# A nanobody interface on a glutamyl-tRNA reductase dimerisation domain-containing protein

A phenylalanine projected from a target helix into a cradle of nanobody side chains, drawn from the framework and the first two binding loops, CDR1 and CDR2. The target was a tetrapyrrole biosynthesis glutamyl-tRNA reductase dimerisation domain-containing protein, possibly represented here by a single domain. Nothing was measured experimentally: all structures and binding effects were computational predictions.

Target sequence: MIKSEMGSVSMRGTTPVLISELALAMKSLRESLAKRYGEVATEEMISRAMEASKAEGDINEIMSDLIDDVLFKILPKANINKDNIREMPQALKEVLRKMLEDMIMH

Starting nanobody, numbered sequentially along the chain: EVQLVESGGGLVQPGGSLTLSCAASGSTFNIYPMAWYRQAPGKKRELVAGIRDDGRKIYADSVKGRFTISRDNAKNSVYLQMNSLRAEDTAVYYCAVAYYDDLGYFHWGQGTLVTVSS

Predicted complex (target, then binder):
């Protein structure tokens, strides 16, 4: 099980199960982001997150640089469909926002 | 219903300085990131500088060391101090706020023209 809450991540389970849980989470996130921002911006965000996951150094700076790129470089270029803005699940929006804020503030 | 009003643009000589201001109304800005973008003729709008609600700043490589972004949450304002201006800085400058009502979209103003010329 991969559990992400309040800026912490815990992992419990066998390697094949953990990888399958990651794939399922990525699939769900990819689908939600694509509805709001389109496939191009979604793949840019996911690709940038993969780069961040491989980066060496201070984890707080790595995640802060990722958040900066999403906020100021990727999202402004996205073709945001305002009619679909309310279709994204509220719980997912709050989880993403809180994770990003908790990582930055500490 | 955020409204953004940019000011401070004008004509300046190379090596000169300008301060751009952006006043916002209709909402608080201490929760949201804000930024300056610019668009030169025939080019796409590009990030110049961004500032988060906690004060963390980001700059385009082309302006690092010359431009400084700041915010005053009590006045609902963001500023761009531009020093050592060059001809390639000539553009329309846009203030923007990242409005994350439902995971956000950008609001930006009408722009202010900066011309750097002899």
């Amino acid at each position: 099980m991969i559990k992400s809450e309040m800026g912490s991540v815990s992992m419990r389970g066998t390697t094949p199960v953990l990888i399958s849980e990651l794939a399922l989470a990525m699939k769900s996130l990819r689908e939600s982001l694509a509805k709001r921002y389109g496939e191009v911006a979604t793949e840019e965000m996911i690709s940038r997150a993969m780069e961040a996951s491989k980066a060496e150094g201070d984890i707080n700076e790595i995640m802060s640089d990722l958040i900066d790129d999403v906020l100021f470089k990727i999202l402004p270029k996205a073709n945001i469909n305002k009619d679909n803005i309310r279709e994204m699940p509220q719980a997912l929006k709050e989880v993403l926002r809180k994770m990003l804020e908790d990582m930055i503030m500490h | 219903e955020v409204q953004l009003v940019e000011s401070g643009g004008g004509l300046v000589q190379p090596g000169g300085s300008l301060t751009l201001s952006c006043a916002a109304s209709g909402s608080t800005f201490n929760i949201y990131p804000m930024a300056w973008y610019r668009q030169a003729p025939g080019k796409k709008r590009e990030l110049v500088a961004g500032i988060r609600d906690d004060g963390r700043k980001i700059y385009a490589d082309s302006v690092k060391g010359r431009f400084t972004i700041s915010r005053d949450n009590a006045k609902n304002s963001v500023y761009l101090q531009m020093n050592s201006l060059r001809a390639e800085d000539t553009a329309v400058y846009y203030c923007a706020v990242a409005y994350y009502d439902d995971l956000g979209y950008f609001h930006w103003g009408q722009g202010t023209l900066v011309t750097v010329s002899s």

Binder residues Pro33, Ala35, Tyr37, Leu47, Arg52 and Ile58 surrounded that phenylalanine, target Phe72, while CDR3 reached toward target Arg36, Ile85 and Lys93. Each design was made from, and compared with, the best so far, called the incumbent.

## CDR2 and CDR3 along the target helices

The first design combined R52K, L103Y and F106L. Binder Arg52 had formed a salt bridge with target Asp68, hydrogen-bonded to the backbone of target Ser64 and rested against target Ile67 and Phe72. Binder Leu103 had made a backbone hydrogen bond to target Tyr37, and binder Phe106 had covered target Leu71 and Pro76. As a variant of the incumbent, this was predicted to be a weaker binder. It could not be placed reliably on the target, and no single edit could be blamed.

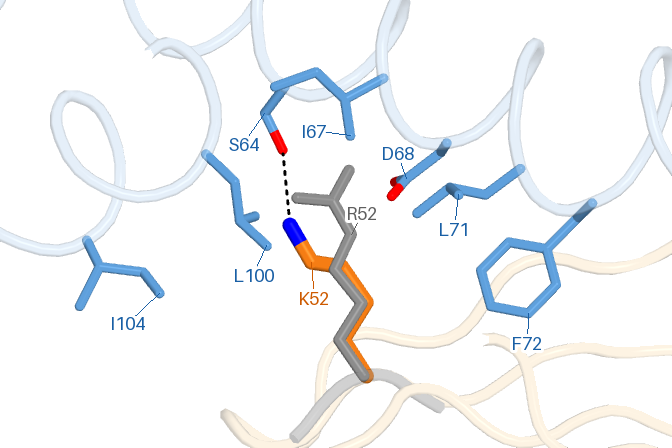
R52K is shown with the old side chain gray, the new one orange and target residues, including Ser64, Asp68 and Phe72, blue. Here and below, any dashes link polar atoms that lie close in one sampled model; the text counts only contacts that most of the models share.

The next design paired R52G, which removed the same arginine side chain, with D54S, where the aspartate had grazed target Ile104. The variant was predicted to bind worse. Its pose was uncertain, but glycine could supply neither the charge nor the packing of arginine, a plausible cost.

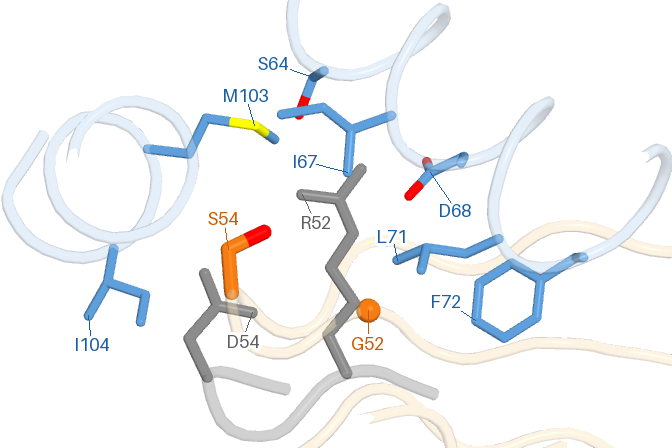
R52G and D54S are shown near target Asp68, Phe72 and Ile104.

R52W was combined with D102F. Binder Asp102 had made a backbone hydrogen bond to target Arg36, touched target Ile85 and formed a salt bridge with target Lys93. With these edits, the nanobody was expected to bind more loosely. No dependable pose emerged, although the removal of two salt-bridging groups offered a possible reason.

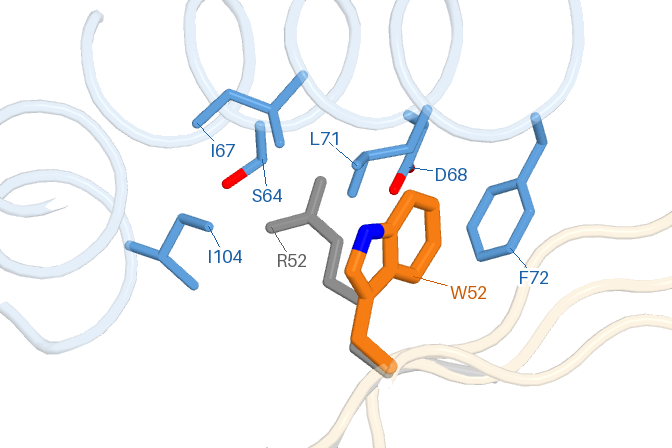
R52W is laid onto the earlier pose beside target Ile67, Asp68 and Phe72.

Y100D and L103V replaced a tyrosine that brushed target Leu71 and the leucine whose backbone bonded to target Tyr37. Under these edits, predicted binding was essentially unaffected, and the incumbent stayed. Neither new residue held a steady contact, and binder Tyr105 left target Ile80, suggesting that this arrangement of CDR3 contributed little.

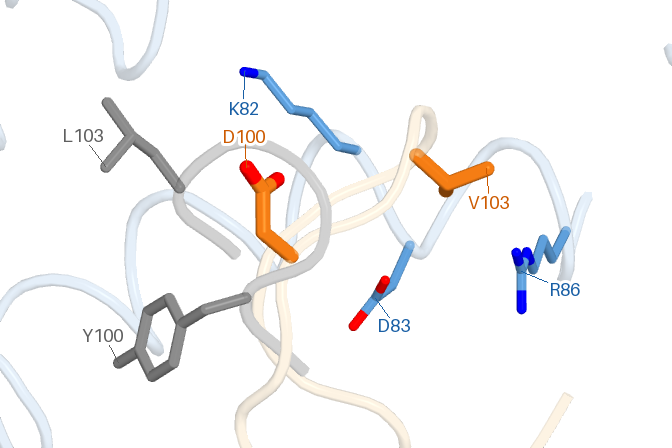
Y100D and L103V are shown near target Lys82, Asp83 and Arg86, with the old binder laid onto the new pose.

R52L and Y100F removed polar groups from the arginine paired with target Asp68 and the tyrosine beside target Leu71. The result was modelled as a weaker binder, without a reliable pose. Leucine could offer the target aspartate no polar partner, which may have contributed.

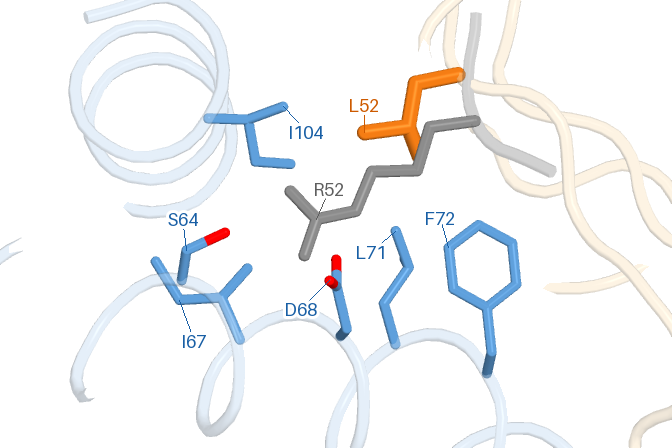
R52L is shown beside target Asp68, Leu71 and Phe72.

## The target loop and the cradle around target Phe72

Y100R and Y105D put charges in place of two tyrosines, the first skimming target Leu71 and the second lying on target Ile80 and Ile85. The variant was predicted to bind about as well and was not retained. Binder Arg100 scarcely reached target Ile85, while binder Asp105 touched it and formed a salt bridge with target Lys82. The charge pair may have offset the lost aromatic packing.

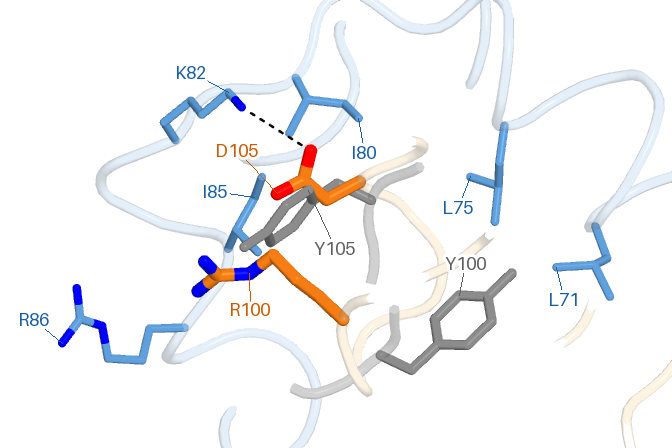
Y100R and Y105D are shown with target Ile80, Lys82 and Ile85.

In CDR1, Y32L changed a residue with no steady contact, and P33V one that lay against target Leu71 and Phe72. With both in place, the nanobody was predicted to bind more tightly and became the incumbent. Binder Val33 kept the proline's partners and binder Leu32 lightly touched target Leu71, although binder Tyr105 lost target Ile80. A better fit to this nonpolar patch was possible, but the contacts did not clearly explain the gain.

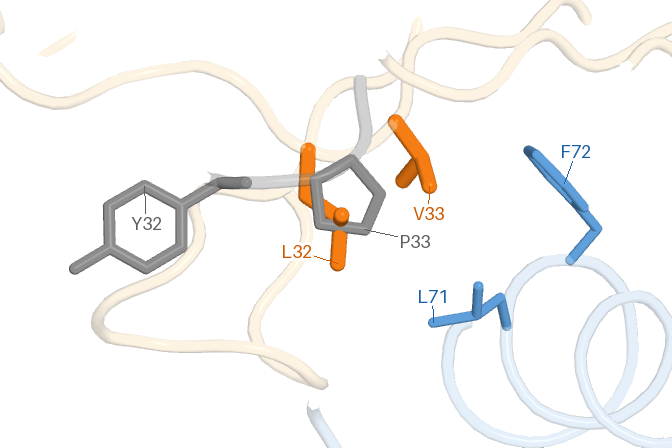
Y32L and P33V are shown against target Leu71 and Phe72.

A35F enlarged an alanine touching target Phe72, and Y105F removed the hydroxyl from a tyrosine now resting on target Lys82. Under these edits, computed binding was far worse, and no trustworthy pose was found. A bulky ring may have crowded the space occupied by target Phe72, though A35F was never tested alone.

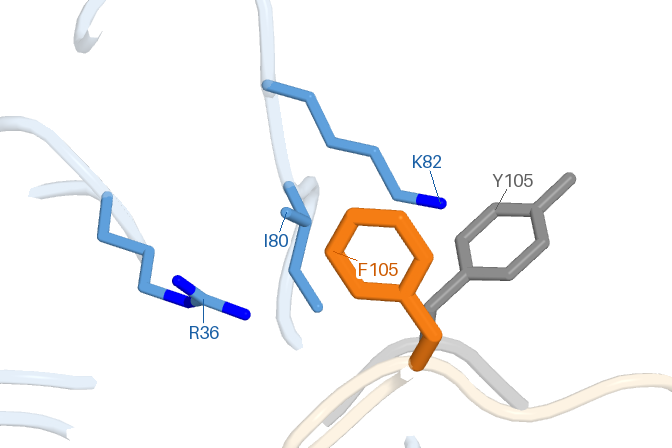
Y105F is laid onto the earlier pose near target Arg36, Ile80 and Lys82.

Y100L and D102Y followed. In the incumbent, binder Tyr100 had no steady partner and binder Asp102 formed a salt bridge with target Arg36. This variant was a stronger binder in the predictions, and both edits were carried forward. Binder Leu100 lay against target Lys93, Leu96 and Arg97, and binder Tyr102 along target Ile85, Arg86 and Glu87. Binder Asp53 gained a salt bridge with target Arg97, while binder Asp101 met target Glu87 despite their like charges. CDR3 appeared to have resettled, with broader packing outweighing that repulsion.

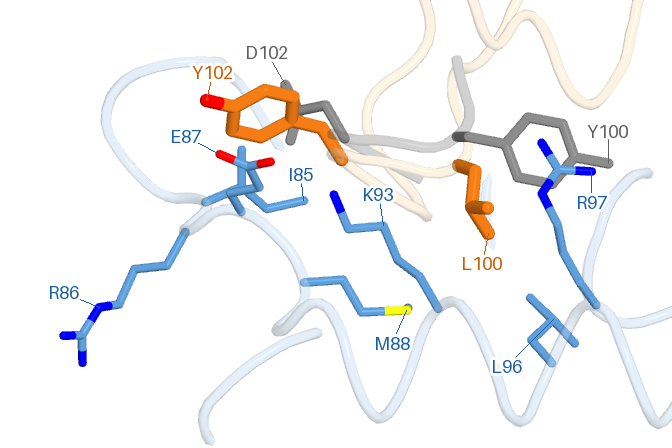
Y100L and D102Y are shown near target Ile85, Glu87, Lys93 and Arg97, with the old binder laid onto the new pose.

## CDR3 beside target Lys82 and Ile85

Y102F altered the tyrosine lying along target Ile85 to Glu87, and L103Y enlarged a leucine that now touched target Leu71, Leu75 and Met88. The variant was predicted to bind worse. Binder Phe102 contacted target Ile85 and Lys93, while binder Tyr103 kept the backbone bond to target Tyr37 but lost the nonpolar contacts. The bridge from binder Asp53 to target Arg97 also disappeared. Either edit could have unsettled the loop.

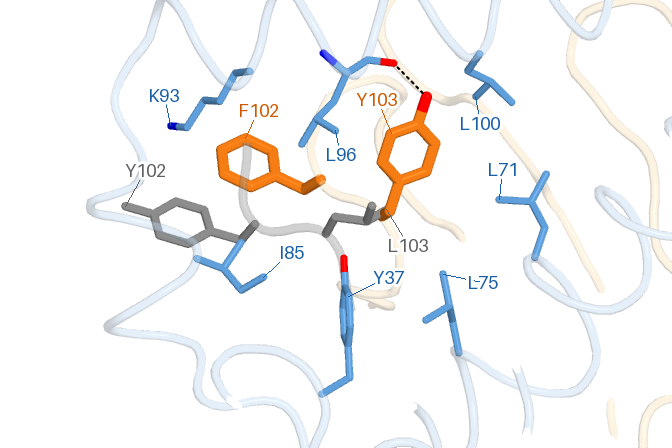
Y102F and L103Y are shown among target Tyr37, Leu71, Leu75 and Ile85.

L100Y, paired with Y105D, restored tyrosine where leucine had met target Lys93, Leu96 and Arg97. Binder Tyr105 had covered target Ile80, Asn81, Lys82 and Ile85. So edited, the nanobody was expected to bind far more loosely. Binder Tyr100 only grazed target Arg97, Leu100 and Glu101, and binder Asp105 held just a salt bridge with target Lys82. Binder Asp53 again lost target Arg97. Surrendering packing at both edited positions probably cost more than the new bridge returned.

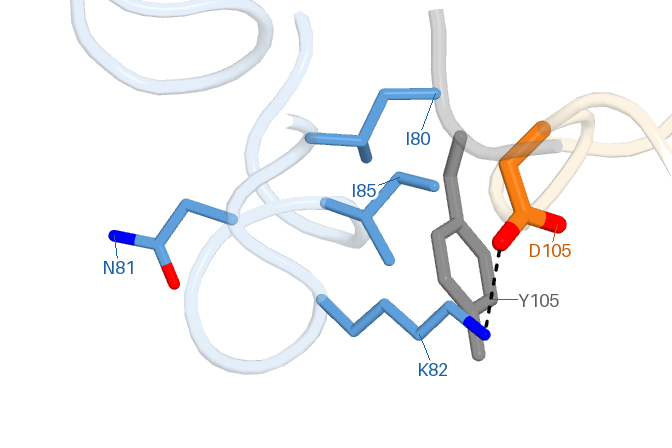
Y105D is shown beside target Ile80, Asn81, Lys82 and Ile85.

Y105E replaced the same tyrosine, while D54V changed an aspartate resting on target Ile104. Under this pair, modelled binding was worse. Binder Val54 kept that contact, and binder Glu105 touched target Ile80 and bridged to target Lys82. However, binder Asp101 lost a backbone-to-backbone hydrogen bond with target Met88, and binder Tyr102 left target Arg86, so the cost may have arisen elsewhere in CDR3.

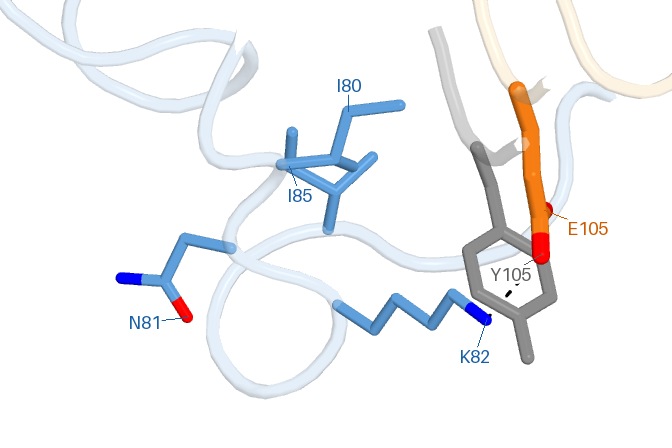
Y105E is shown beside target Ile80, Lys82 and Ile85.

## The helical face around target Asp68

R52Y and D54S changed the arginine that bridged to target Asp68 and touched target Phe72, and the aspartate beside target Ile104. The variant was predicted to be a stronger binder and became the incumbent. Binder Tyr52 hydrogen-bonded to target Asp68 and nestled against target Leu71, Phe72 and Leu100, while binder Ser54 stayed on target Ile104. Binder Leu32 gained target Leu100, and binder Arg56 exchanged target Glu61 and Ser64 for Met103. Tyrosine plausibly combined a ring for the nonpolar surface with a well-placed hydroxyl for the aspartate, as lysine, glycine, tryptophan and leucine could not. Those residues, however, had been tried on the starting background, always alongside other edits.

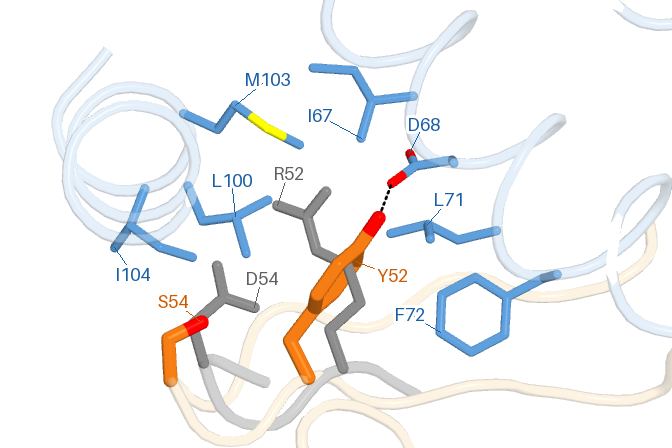
R52Y and D54S are shown with target Asp68, Phe72, Leu100 and Ile104.

I58H altered a contact with target Asp68 and Phe72, and F106Y one with target Leu75 and Pro76. The variant was computed to bind about as well, leaving the incumbent in place. Both residues kept their partners, and binder Tyr106 added a hydrogen bond to the backbone of target Leu71. That bond may merely have repaid the cost of taking polar groups out of water.

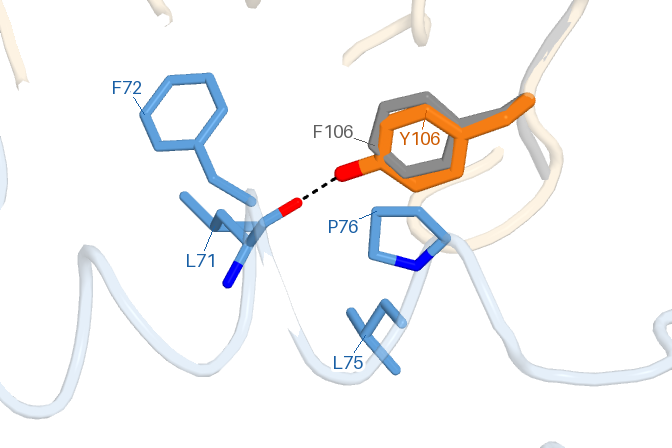
F106Y is shown near target Leu71, Leu75 and Pro76.

## The charged margins of the site

A98T and Y99R, at positions without steady target contacts, were combined with Y105D, where tyrosine had touched target Lys82 and Ile85. With these edits, the nanobody was predicted to bind more tightly, and all three were kept. Binder Asp105 formed a salt bridge with target Lys82, binder Thr98 and Arg99 made no lasting contact, and binder Leu100 lost target Leu96. The same bridge had accompanied both unchanged and far worse predictions, so it could not by itself explain the gain. The other edits may have influenced the loop's shape.

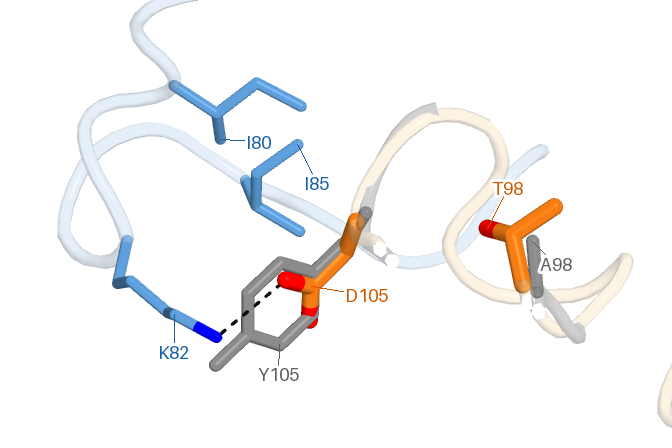
A98T and Y105D are shown with target Ile80, Lys82 and Ile85.

R56K changed an arginine that bridged to target Asp68 and touched target Met103, while Y102R replaced the ring along target Ile85 to Glu87. Under these edits, predicted binding was worse. Binder Lys56 kept the bridge, hydrogen-bonded to target Ser64 and touched target Ile104. Binder Arg102 bonded to the backbones of target Lys82 and Ile85 but left target Arg86 and Glu87. Binder Tyr52 also lost target Leu100, and binder Leu103 lost target Met88. The new hydrogen bonds apparently did not make up for the lost packing.

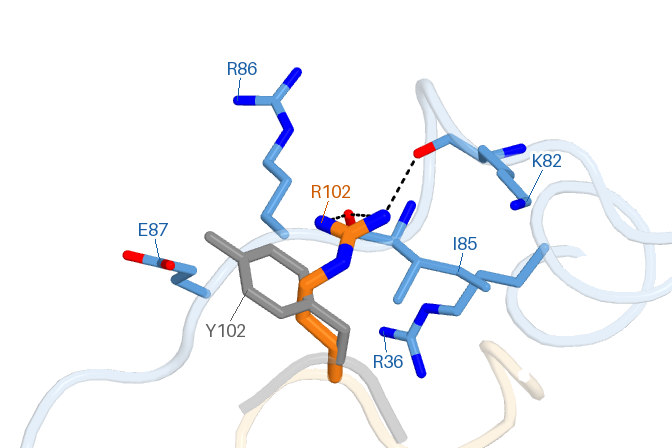
Y102R is shown among target Lys82, Ile85, Arg86 and Glu87.

## The interface as a whole

The best design carried Y32L, P33V, R52Y, D54S, A98T, Y99R, Y100L, D102Y and Y105D. It had a confidently modelled interface and was predicted to bind far better than the starting nanobody.

Final sequence: EVQLVESGGGLVQPGGSLTLSCAASGSTFNILVMAWYRQAPGKKRELVAGIYDSGRKIYADSVKGRFTISRDNAKNSVYLQMNSLRAEDTAVYYCAVTRLDYLGDFHWGQGTLVTVSS

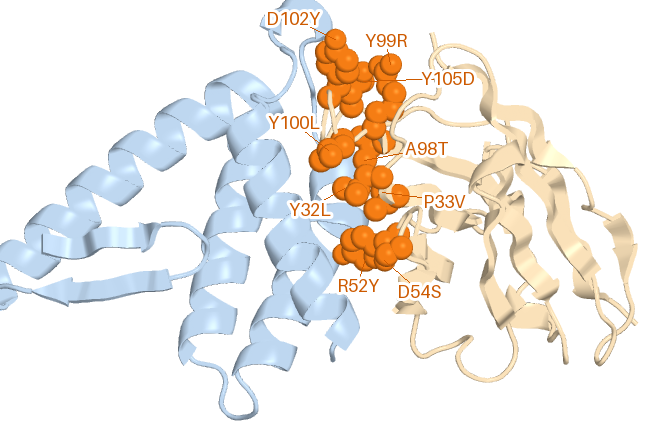
The final complex is shown with the target pale blue, the binder pale orange and side chains that differ from the start as orange spheres.

The predictions favored a snug, largely nonpolar cradle for target Phe72, built from binder Val33, a small Ala35, Tyr37, Leu47 and Ile58. At binder position 52 they favored a side chain that both packed and bonded to target Asp68, with tyrosine in the best design. In CDR3 they favored leucines at 100 and 103, tyrosine at 102 along the target loop, and an aromatic ring at 106 over target Pro76. Around this core, binder Asp53, Arg56 and Asp105 paired with target Arg97, Asp68 and Lys82 respectively, although the value of binder Asp105 depended on context.

Because edits always came in groups, these preferences remained inferences. The predictions disfavored designs with a bulky residue at binder position 35, with lysine, glycine, leucine or tryptophan at 52, or with tyrosine at 103, as well as those that gave up the packing of binder Leu100 or Tyr102 while adding polar contacts.